# Fitting a helical minibinder to a DUF11 domain

A lone arginine supplies the only positive charge in the binding site considered here, a stretch of strands and loops on a DUF11 domain-containing protein from Chloroflexota. The starting design was a helical minibinder of 90 residues.

Target sequence: MPPTSQPPPAAPTATPLPALFDPYIIKQVNLEQARPGDIVVFTIEVINPNPVSIDNVVVGDAISPLVDYLSASVPRGNFSFDAGSRTWTLALGTMGPGERVVFTITTRVNERAQPPANVLNTAVLTSSQGVTQSNTVAVLIVPAELPGTGRR

Starting binder sequence: MSVKEKIKENVAKRMKRLDEIKDIIEKGKFKPETRADLEQAFAQIALMLKLQLFMAKILKDSELEKQIEKQYKVADELKDKLEEEVKKNQ

The two are predicted to dock like this:
């Protein structure tokens, strides 16, 4: 007698999607060196390299205690900066196939940045594909130029 | 690797990072620049845990949610210990 536990043919089911790549996240900074009071601009580029949309994309970063947040320039999404935690987030939602988003965070080197010091910064990204991080950028903080030592 | 597995790996990696920070703080012999680095690390960890908690809720994984919430508590306790060690050096 054949076994009676064999299930009937299953209804057609969706084929699992192939493994997708994490969105790329690239961080750049406008200065390799800065003095106290200088403006430091971080540029973040996010790219969905996949041929399909990626959902629930959020980018965020904890800024160095050696800089003060001034502003952000973002093309789309819900941006916020929380002064208490010194973090910003940009909720992009869904990124279409091949979509590229570039945005900036403008900061100023503050009084805690006693030369020599380093401002280090790495952004994080989460999406429906998981969690990833950008490259780390570094800005070397150097002494302010002393008054009366300049040339004419 | 699945999204859930990627999150679990990041959670495990975060636990190792928290243990390393604990060791640094408990030794109590760190330079002033190390304090700034630890402050930024705590902010970054808190941000990562917030983002991962959101994802765990979307996935409806209550065990992962509990693990992430536990890491929040550990990170907060270590942040308080850092503040205590800083006061001792004043």
């Amino acid at each position: 007698m054949p076994p009676t536990s064999q299930p009937p043919p299953a209804a057609p089911t969706a084929t699992p999607l192939p493994a997708l790549f994490d969105p790329y996240i690239i961080k750049q900074v406008n200065l390799e060196q800065a003095r106290p009071g200088d403006i430091v601009v971080f540029t973040i580029e996010v790219i969905n390299p996949n041929p399909v949309s990626i959902d629930n994309v959020v980018v965020g970063d904890a800024i160095s205690p050696l800089v003060d947040y001034l502003s952000a320039s973002v093309p789309r999404g819900n941006f916020s900066f929380d002064a208490g935690s010194r973090t910003w987030t940009l909720a992009l939602g869904t990124m279409g196939p091949g979509e590229r988003v570039v945005f900036t965070i403008t900061t100023r080197v503050n009084e805690r940045a006693q030369p020599p010091a380093n401002v280090l910064n790495t952004a994080v990204l989460t999406s429906s594909q998981g969690v990833t991080q950008s490259n780390t950028v570094a800005v070397l903080i150097v002494p302010a130029e002393l008054p009366g030592t300049g040339r004419r | 690797m699945s999204v859930k597995e990627k999150i679990k790996e990041n959670v495990a990696k975060r636990m190792k990072r928290l243990d390393e920070i604990k060791d640094i703080i408990e030794k109590g012999k760190f330079k002033p620049e190390t304090r700034a680095d630890l402050e930024q690390a705590f902010a970054q960890i808190a941000l990562m845990l917030k983002l991962q908690l959101f994802m765990a809720k979307i996935l409806k994984d209550s065990e992962l949610e509990k693990q992430i919430e536990k890491q929040y508590k550990v990170a907060d306790e270590l942040k308080d210990k850092l503040e205590e060690e800083v006061k001792k050096n004043q």

All structures and binding effects were computed, and none was measured.

In the starting model, the binder's second helix lay across the site. Its E39 formed a salt bridge with the target's arginine, R112, while Q40 and Q44 hydrogen-bonded to target backbone. Farther along, L47, M48 and L51 rested on strands rich in valine and threonine. From the first helix, K6 paired with target D22. Each mutant was made from, and compared with, the best design at that point, called the incumbent.

## 1. A43G

Swapped into the starting design, A43G impaired predicted binding. This alanine in the second helix only grazed target A62, S85 and T87, as did the glycine. Elsewhere, however, binder Q44 lost its hydrogen bond to the backbone of target A62, and binder M55 left target S127. Glycine favors helices less than alanine does, so the substitution may have loosened the helix that presented these side chains.

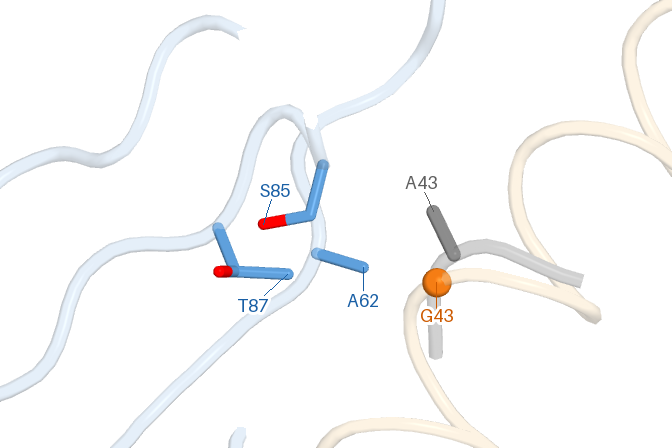
The A43G substitution beside target A62, S85 and T87, with the old side chain in gray, the new one in orange and target residues in blue. The close-ups each come from a single predicted structure, whose polar contacts are dashed; only those that persist from model to model count as bonds in the text.

## 2. N10H

Carrying N10H, the binder formed a weaker modelled interaction than the incumbent. The asparagine, in the first helix, had rested against target V131, whereas histidine found no lasting partner. The bulkier ring probably did not suit the space beside that valine.

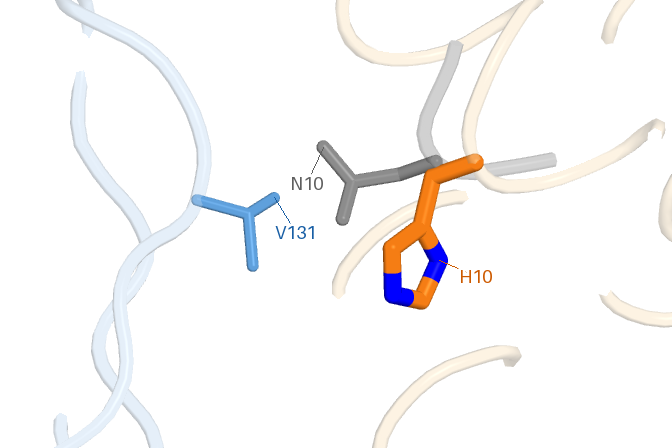
The N10H substitution beside target V131.

## 3. L51I

The L51I mutant lost much of its predicted affinity. Leucine had packed from the second helix against target V58 and T126, but with isoleucine the binder could not be placed reliably. These side chains have the same composition, which suggests that shape mattered. Isoleucine branches next to the backbone and may have crowded the helix while reaching the strands less well.

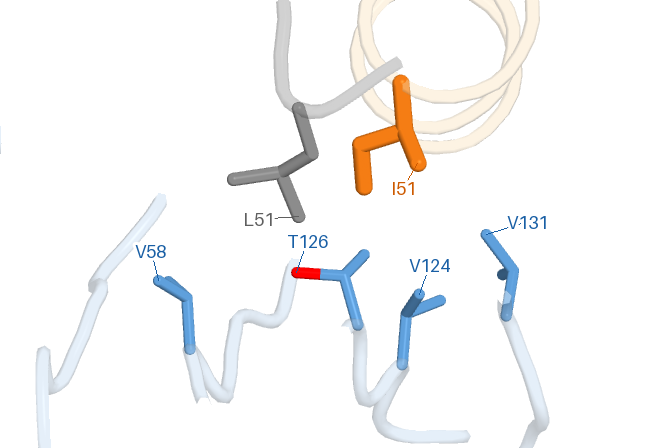
The L51I substitution with target V58, V124, T126 and V131.

## 4. M55N

Placed in the incumbent, M55N shifted computed binding favorably, and the substitution was carried forward. Methionine, late in the second helix, had lain against target S127. Asparagine only brushed T126 and S127, while binder Q44 gained contact with target D61. A short amide plausibly suited these hydroxyl-bearing neighbors better than a long nonpolar chain, although such light contacts did not fully explain the gain.

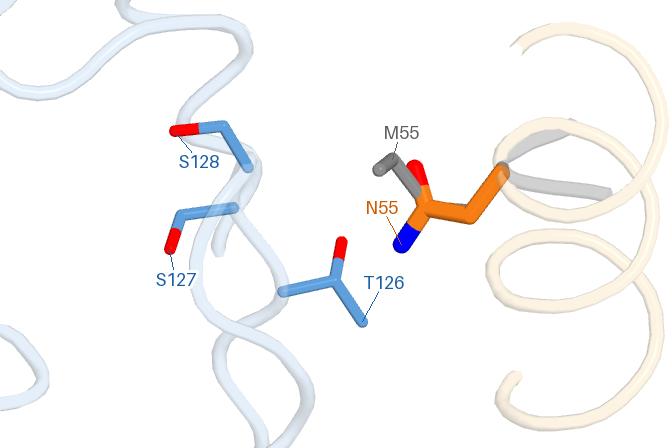
The M55N substitution near target T126, S127 and S128.

## 5. E33Q and F54M

Together, E33Q and F54M strengthened the predicted association, and both entered the incumbent. Near the beginning of the second helix, glutamate had made no steady contact. Glutamine packed against target N118 and hydrogen-bonded to its backbone, and its amide, unlike a carboxylate, can donate a hydrogen bond as well as accept one. Binder position 54 had no persistent target contact with either side chain. The new bond was a plausible cause, but neither substitution was tested alone, so the gain belonged to the pair.

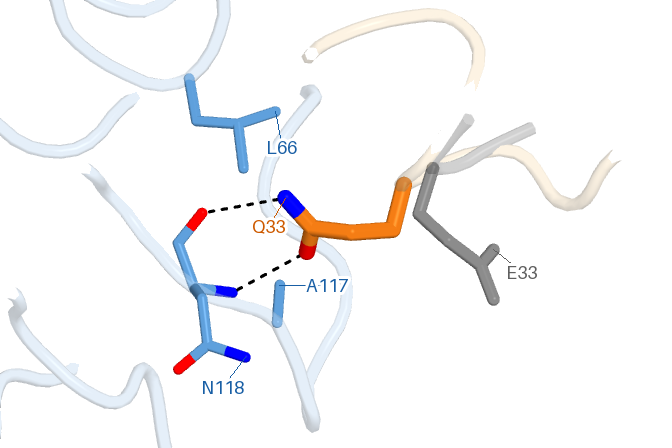
The E33Q substitution with target L66, A117 and N118.

## 6. Q52L

Introducing Q52L did not appreciably alter modelled binding, and glutamine was retained. Both side chains packed from the second helix against target V131. In the mutant, binder N55 also hydrogen-bonded to the backbone of target S127, and binder I58 settled against target N56. These additions brought no net benefit, and the valine appeared to accept either a polar or a nonpolar neighbor here.

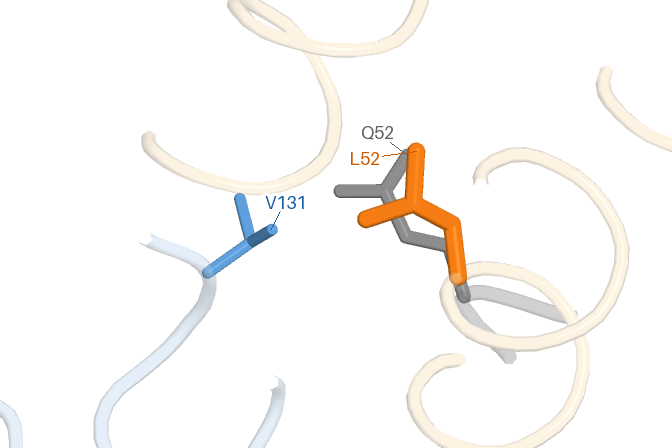
The Q52L substitution beside target V131.

## 7. L51F

With L51F, the binder formed a stronger predicted interaction and became the new incumbent. Phenylalanine preserved leucine's contacts with target V58 and T126 and extended them to V124 and L125, although binder Q40 lost its packing against target A62. A broad, flat ring probably covered this largely nonpolar strand surface more completely. Like leucine, and unlike isoleucine, it also has no branch at the first side-chain carbon.

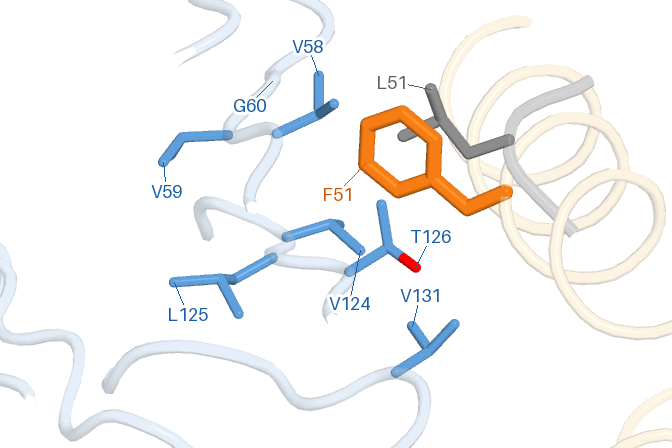
The L51F substitution among target V58, V59, G60, V124, L125, T126 and V131.

## 8. R35Q

The R35Q mutant kept about the same computed affinity and was not adopted. Binder R35, in the second helix, had stood close to the like charge of target R112, which glutamine merely skimmed. Removing an apparent repulsion thus achieved little, perhaps because water and the nearby binder E39 already offset it.

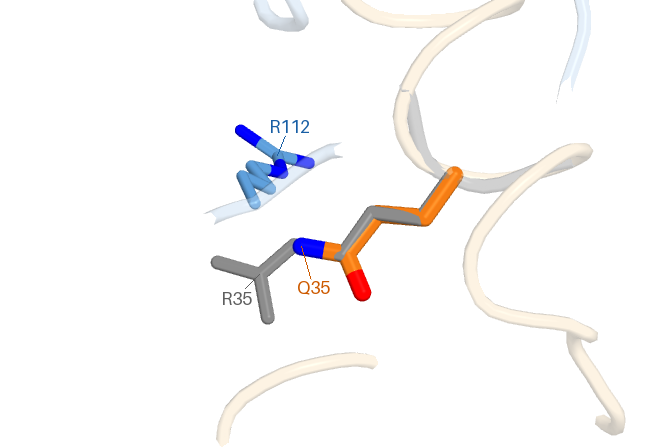
The R35Q substitution near target R112.

## 9. A36G and Q44N

Combined in the incumbent, A36G and Q44N shifted predicted binding sharply for the worse. Binder A36 had packed against target P65 and L66, while Q44 had hydrogen-bonded to the backbone of target A62 and T122. The mutant yielded no dependable bound arrangement. Glycine removed a methyl group and may have softened the second helix, and asparagine may have been too short to reach glutamine's partners. Either substitution, or both, could have been responsible.

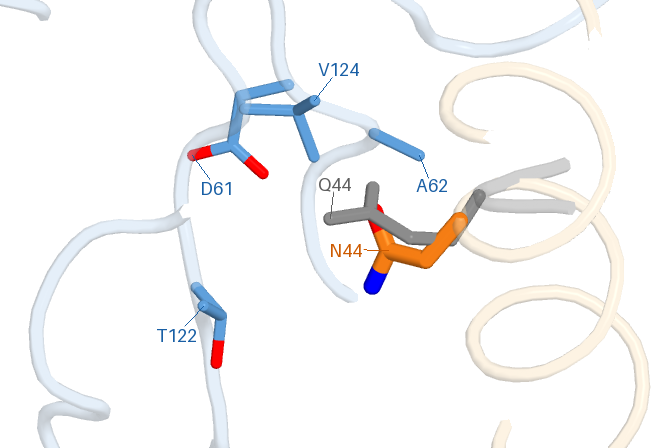
The Q44N substitution with target D61, A62, T122 and V124.

## 10. I58M

Relative to the incumbent, I58M did not noticeably change the modelled association, so isoleucine stayed. At the far end of the second helix, binder I58 had only grazed target N56. Methionine brushed both N56 and S128, but its extra reach apparently buried too little surface to matter.

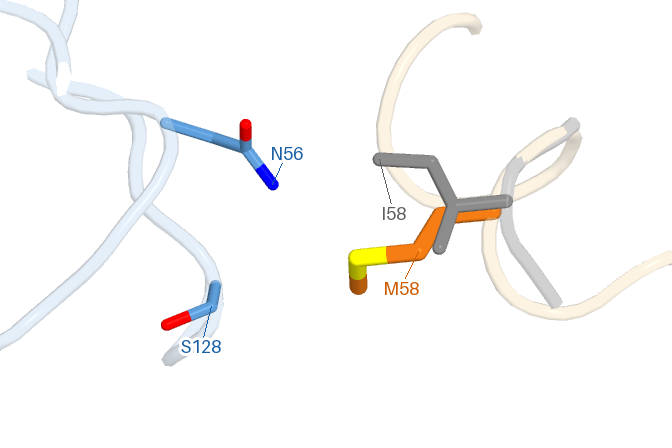
The I58M substitution near target N56 and S128.

## 11. A36K

Swapped into the incumbent, A36K severely impaired predicted binding. Lysine kept alanine's contact with target P65 but lost L66. Binder Q40 gained contact with P65, while Q33 lost both its packing and its hydrogen bond at target N118, and R35 moved away from target R112. A long, charged side chain in a space suited to a methyl group probably displaced this end of the helix.

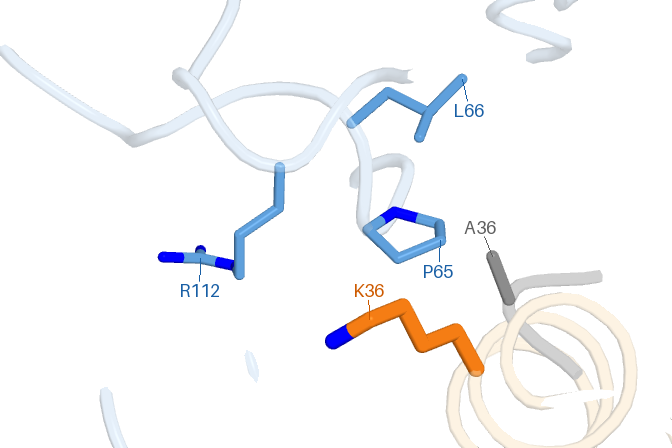
The A36K substitution with target P65, L66 and R112.

## 12. Q40R

Carrying Q40R, the binder formed a weaker computed interaction than the incumbent. Glutamine had hydrogen-bonded to the backbone of target A62 and L120 and packed against I63 and S64. Arginine kept the A62 bond and the I63 contact, and added a salt bridge with target D61, a backbone bond to T122 and packing against A62. However, it gave up L120 and S64, and binder A36 lost target P65. The new charge pair evidently did not compensate for disturbing glutamine's fit.

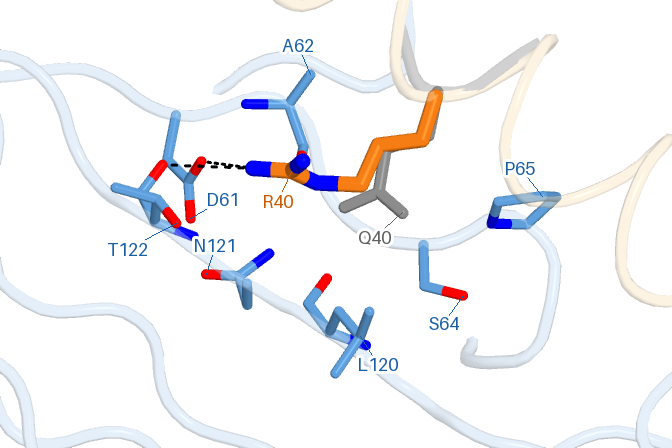
The Q40R substitution among target D61, A62, S64, P65, L120, N121 and T122.

## 13. K88R

The K88R mutant retained essentially the same predicted affinity and was set aside. Neither side chain, near the end of the binder's third helix, held any contact with the target. The exchange also preserved the positive charge, so little effect was to be expected.

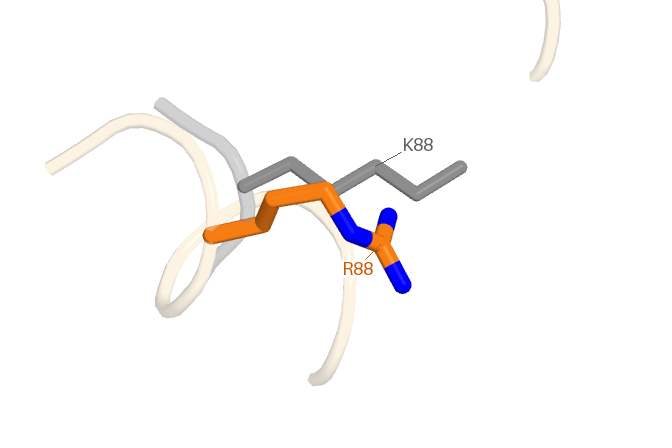
The K88R substitution, with no target residue close enough to be drawn.

## 14. E65Q

Placed in the incumbent, E65Q left modelled binding about where it was, and glutamate remained. This binder position also lay in the third helix, without a steady target partner before or after. Its negative charge appeared to contribute little to recognition.

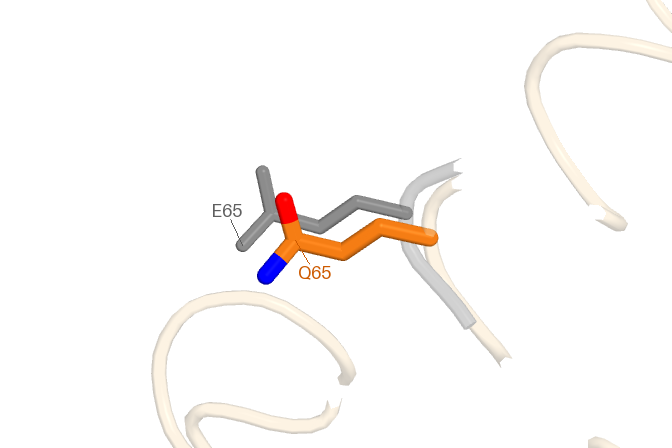
The E65Q substitution, with no target residue near enough to be shown.

## 15. E39N

Relative to the incumbent, E39N weakened the predicted association. The salt bridge from the second helix to target R112 disappeared, and the shorter, neutral asparagine found no replacement. Binder Q33 also lost its hold on target N118, and R35 drew away from R112. These wider changes suggested that the charge pair helped to position this end of the helix.

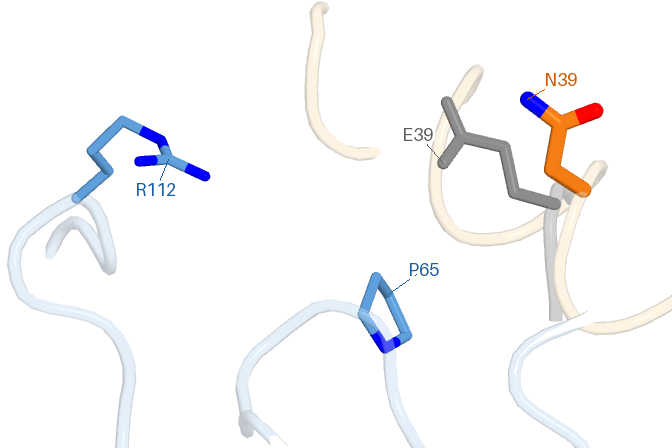
The E39N substitution with target P65 and R112.

## 16. E39I

Introducing E39I greatly impaired computed binding. Isoleucine packed against target P65 but could not pair with R112. Binder R35 again left that arginine, while binder I58 gained contact with target N56. Both replacements for E39 therefore pointed to a need for the acid. The larger loss here may have reflected the added cost of a branched, nonpolar group beside a charge.

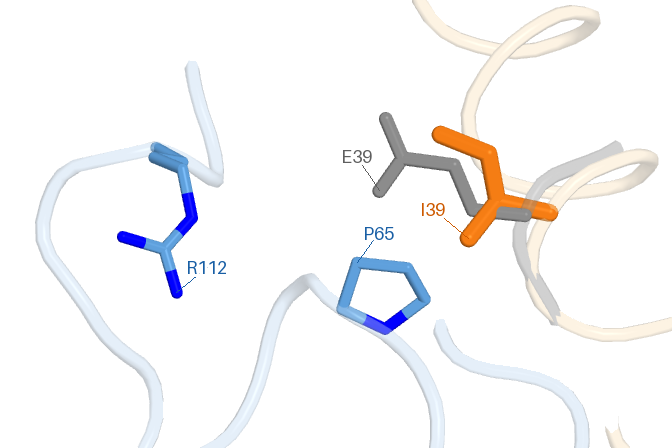
The E39I substitution with target P65 and R112.

## 17. I58S

Carrying I58S, the binder formed a predicted interaction that roughly matched the incumbent's, and the substitution was not kept. Serine gave up the faint contact with target N56, while binder Q40 regained packing against target A62. Isoleucine, methionine and serine all performed similarly, as expected of a position on the rim of an interface.

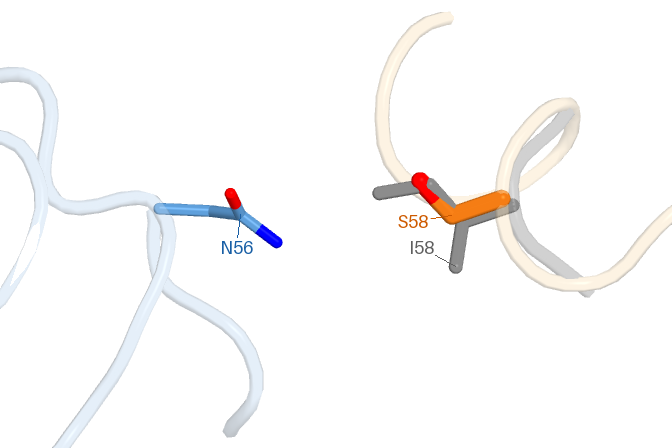
The I58S substitution near target N56.

## 18. F51R

The F51R mutant suffered a large loss of predicted affinity. Phenylalanine had covered target V58, V124, L125 and T126, whereas arginine left the complex without a trustworthy model. Burying a charge on this uncharged patch would probably be costly. Along with leucine and isoleucine, the result suggested that the position required both nonpolar character and a suitable shape.

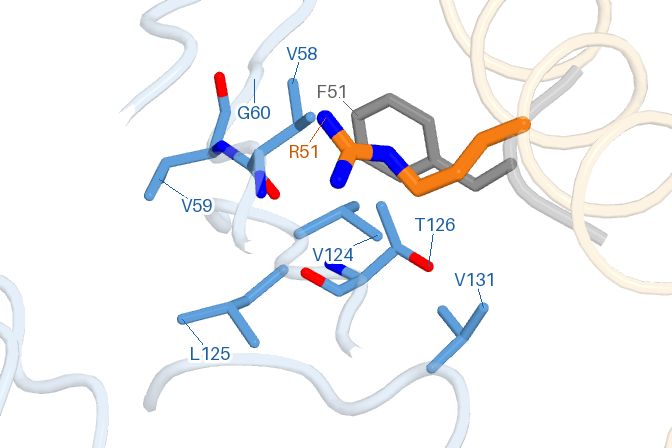
The F51R substitution, laid onto the earlier design's pose, among target V58, V59, G60, V124, L125, T126 and V131.

## The resulting design

The best design was the incumbent established by mutant 7, carrying E33Q, L51F, F54M and M55N. It was predicted to bind far better than the starting design, and its interface was modelled with confidence. In that model, binder N55 hydrogen-bonded to target T126, and binder Q33 packed against target A117 as well as N118.

Final binder sequence: MSVKEKIKENVAKRMKRLDEIKDIIEKGKFKPQTRADLEQAFAQIALMLKFQLMNAKILKDSELEKQIEKQYKVADELKDKLEEEVKKNQ

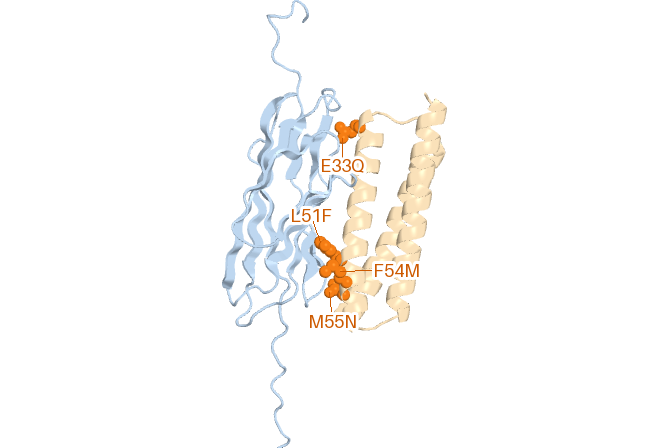
The whole final complex, with the target in pale blue, the binder in pale orange and side chains that differ from the start as orange spheres.

## What the target wants from a binder

The predictions favored an interface carried by the second helix. At one end, they favored an acid at binder position 39 to meet target R112, and a small alanine at 36 against target P65 and L66. In the middle, glutamine at 40 and alanine at 43 outperformed their replacements. Binder Q44 bonded to target backbone, although it was never changed alone. Toward the other end, the target's strands favored phenylalanine at binder position 51, with a short polar asparagine at 55.

Glutamine at 33 added a backbone bond but was supported only in combination with M54. Binder V3, K6, L47 and M48 made contacts that went untested, while positions 35, 52, 58, 65 and 88 tolerated the replacements tried.

The models disfavored isoleucine or arginine at 51, lysine at 36, loss of the acid at 39, arginine at 40, glycine at 43 and histidine at 10.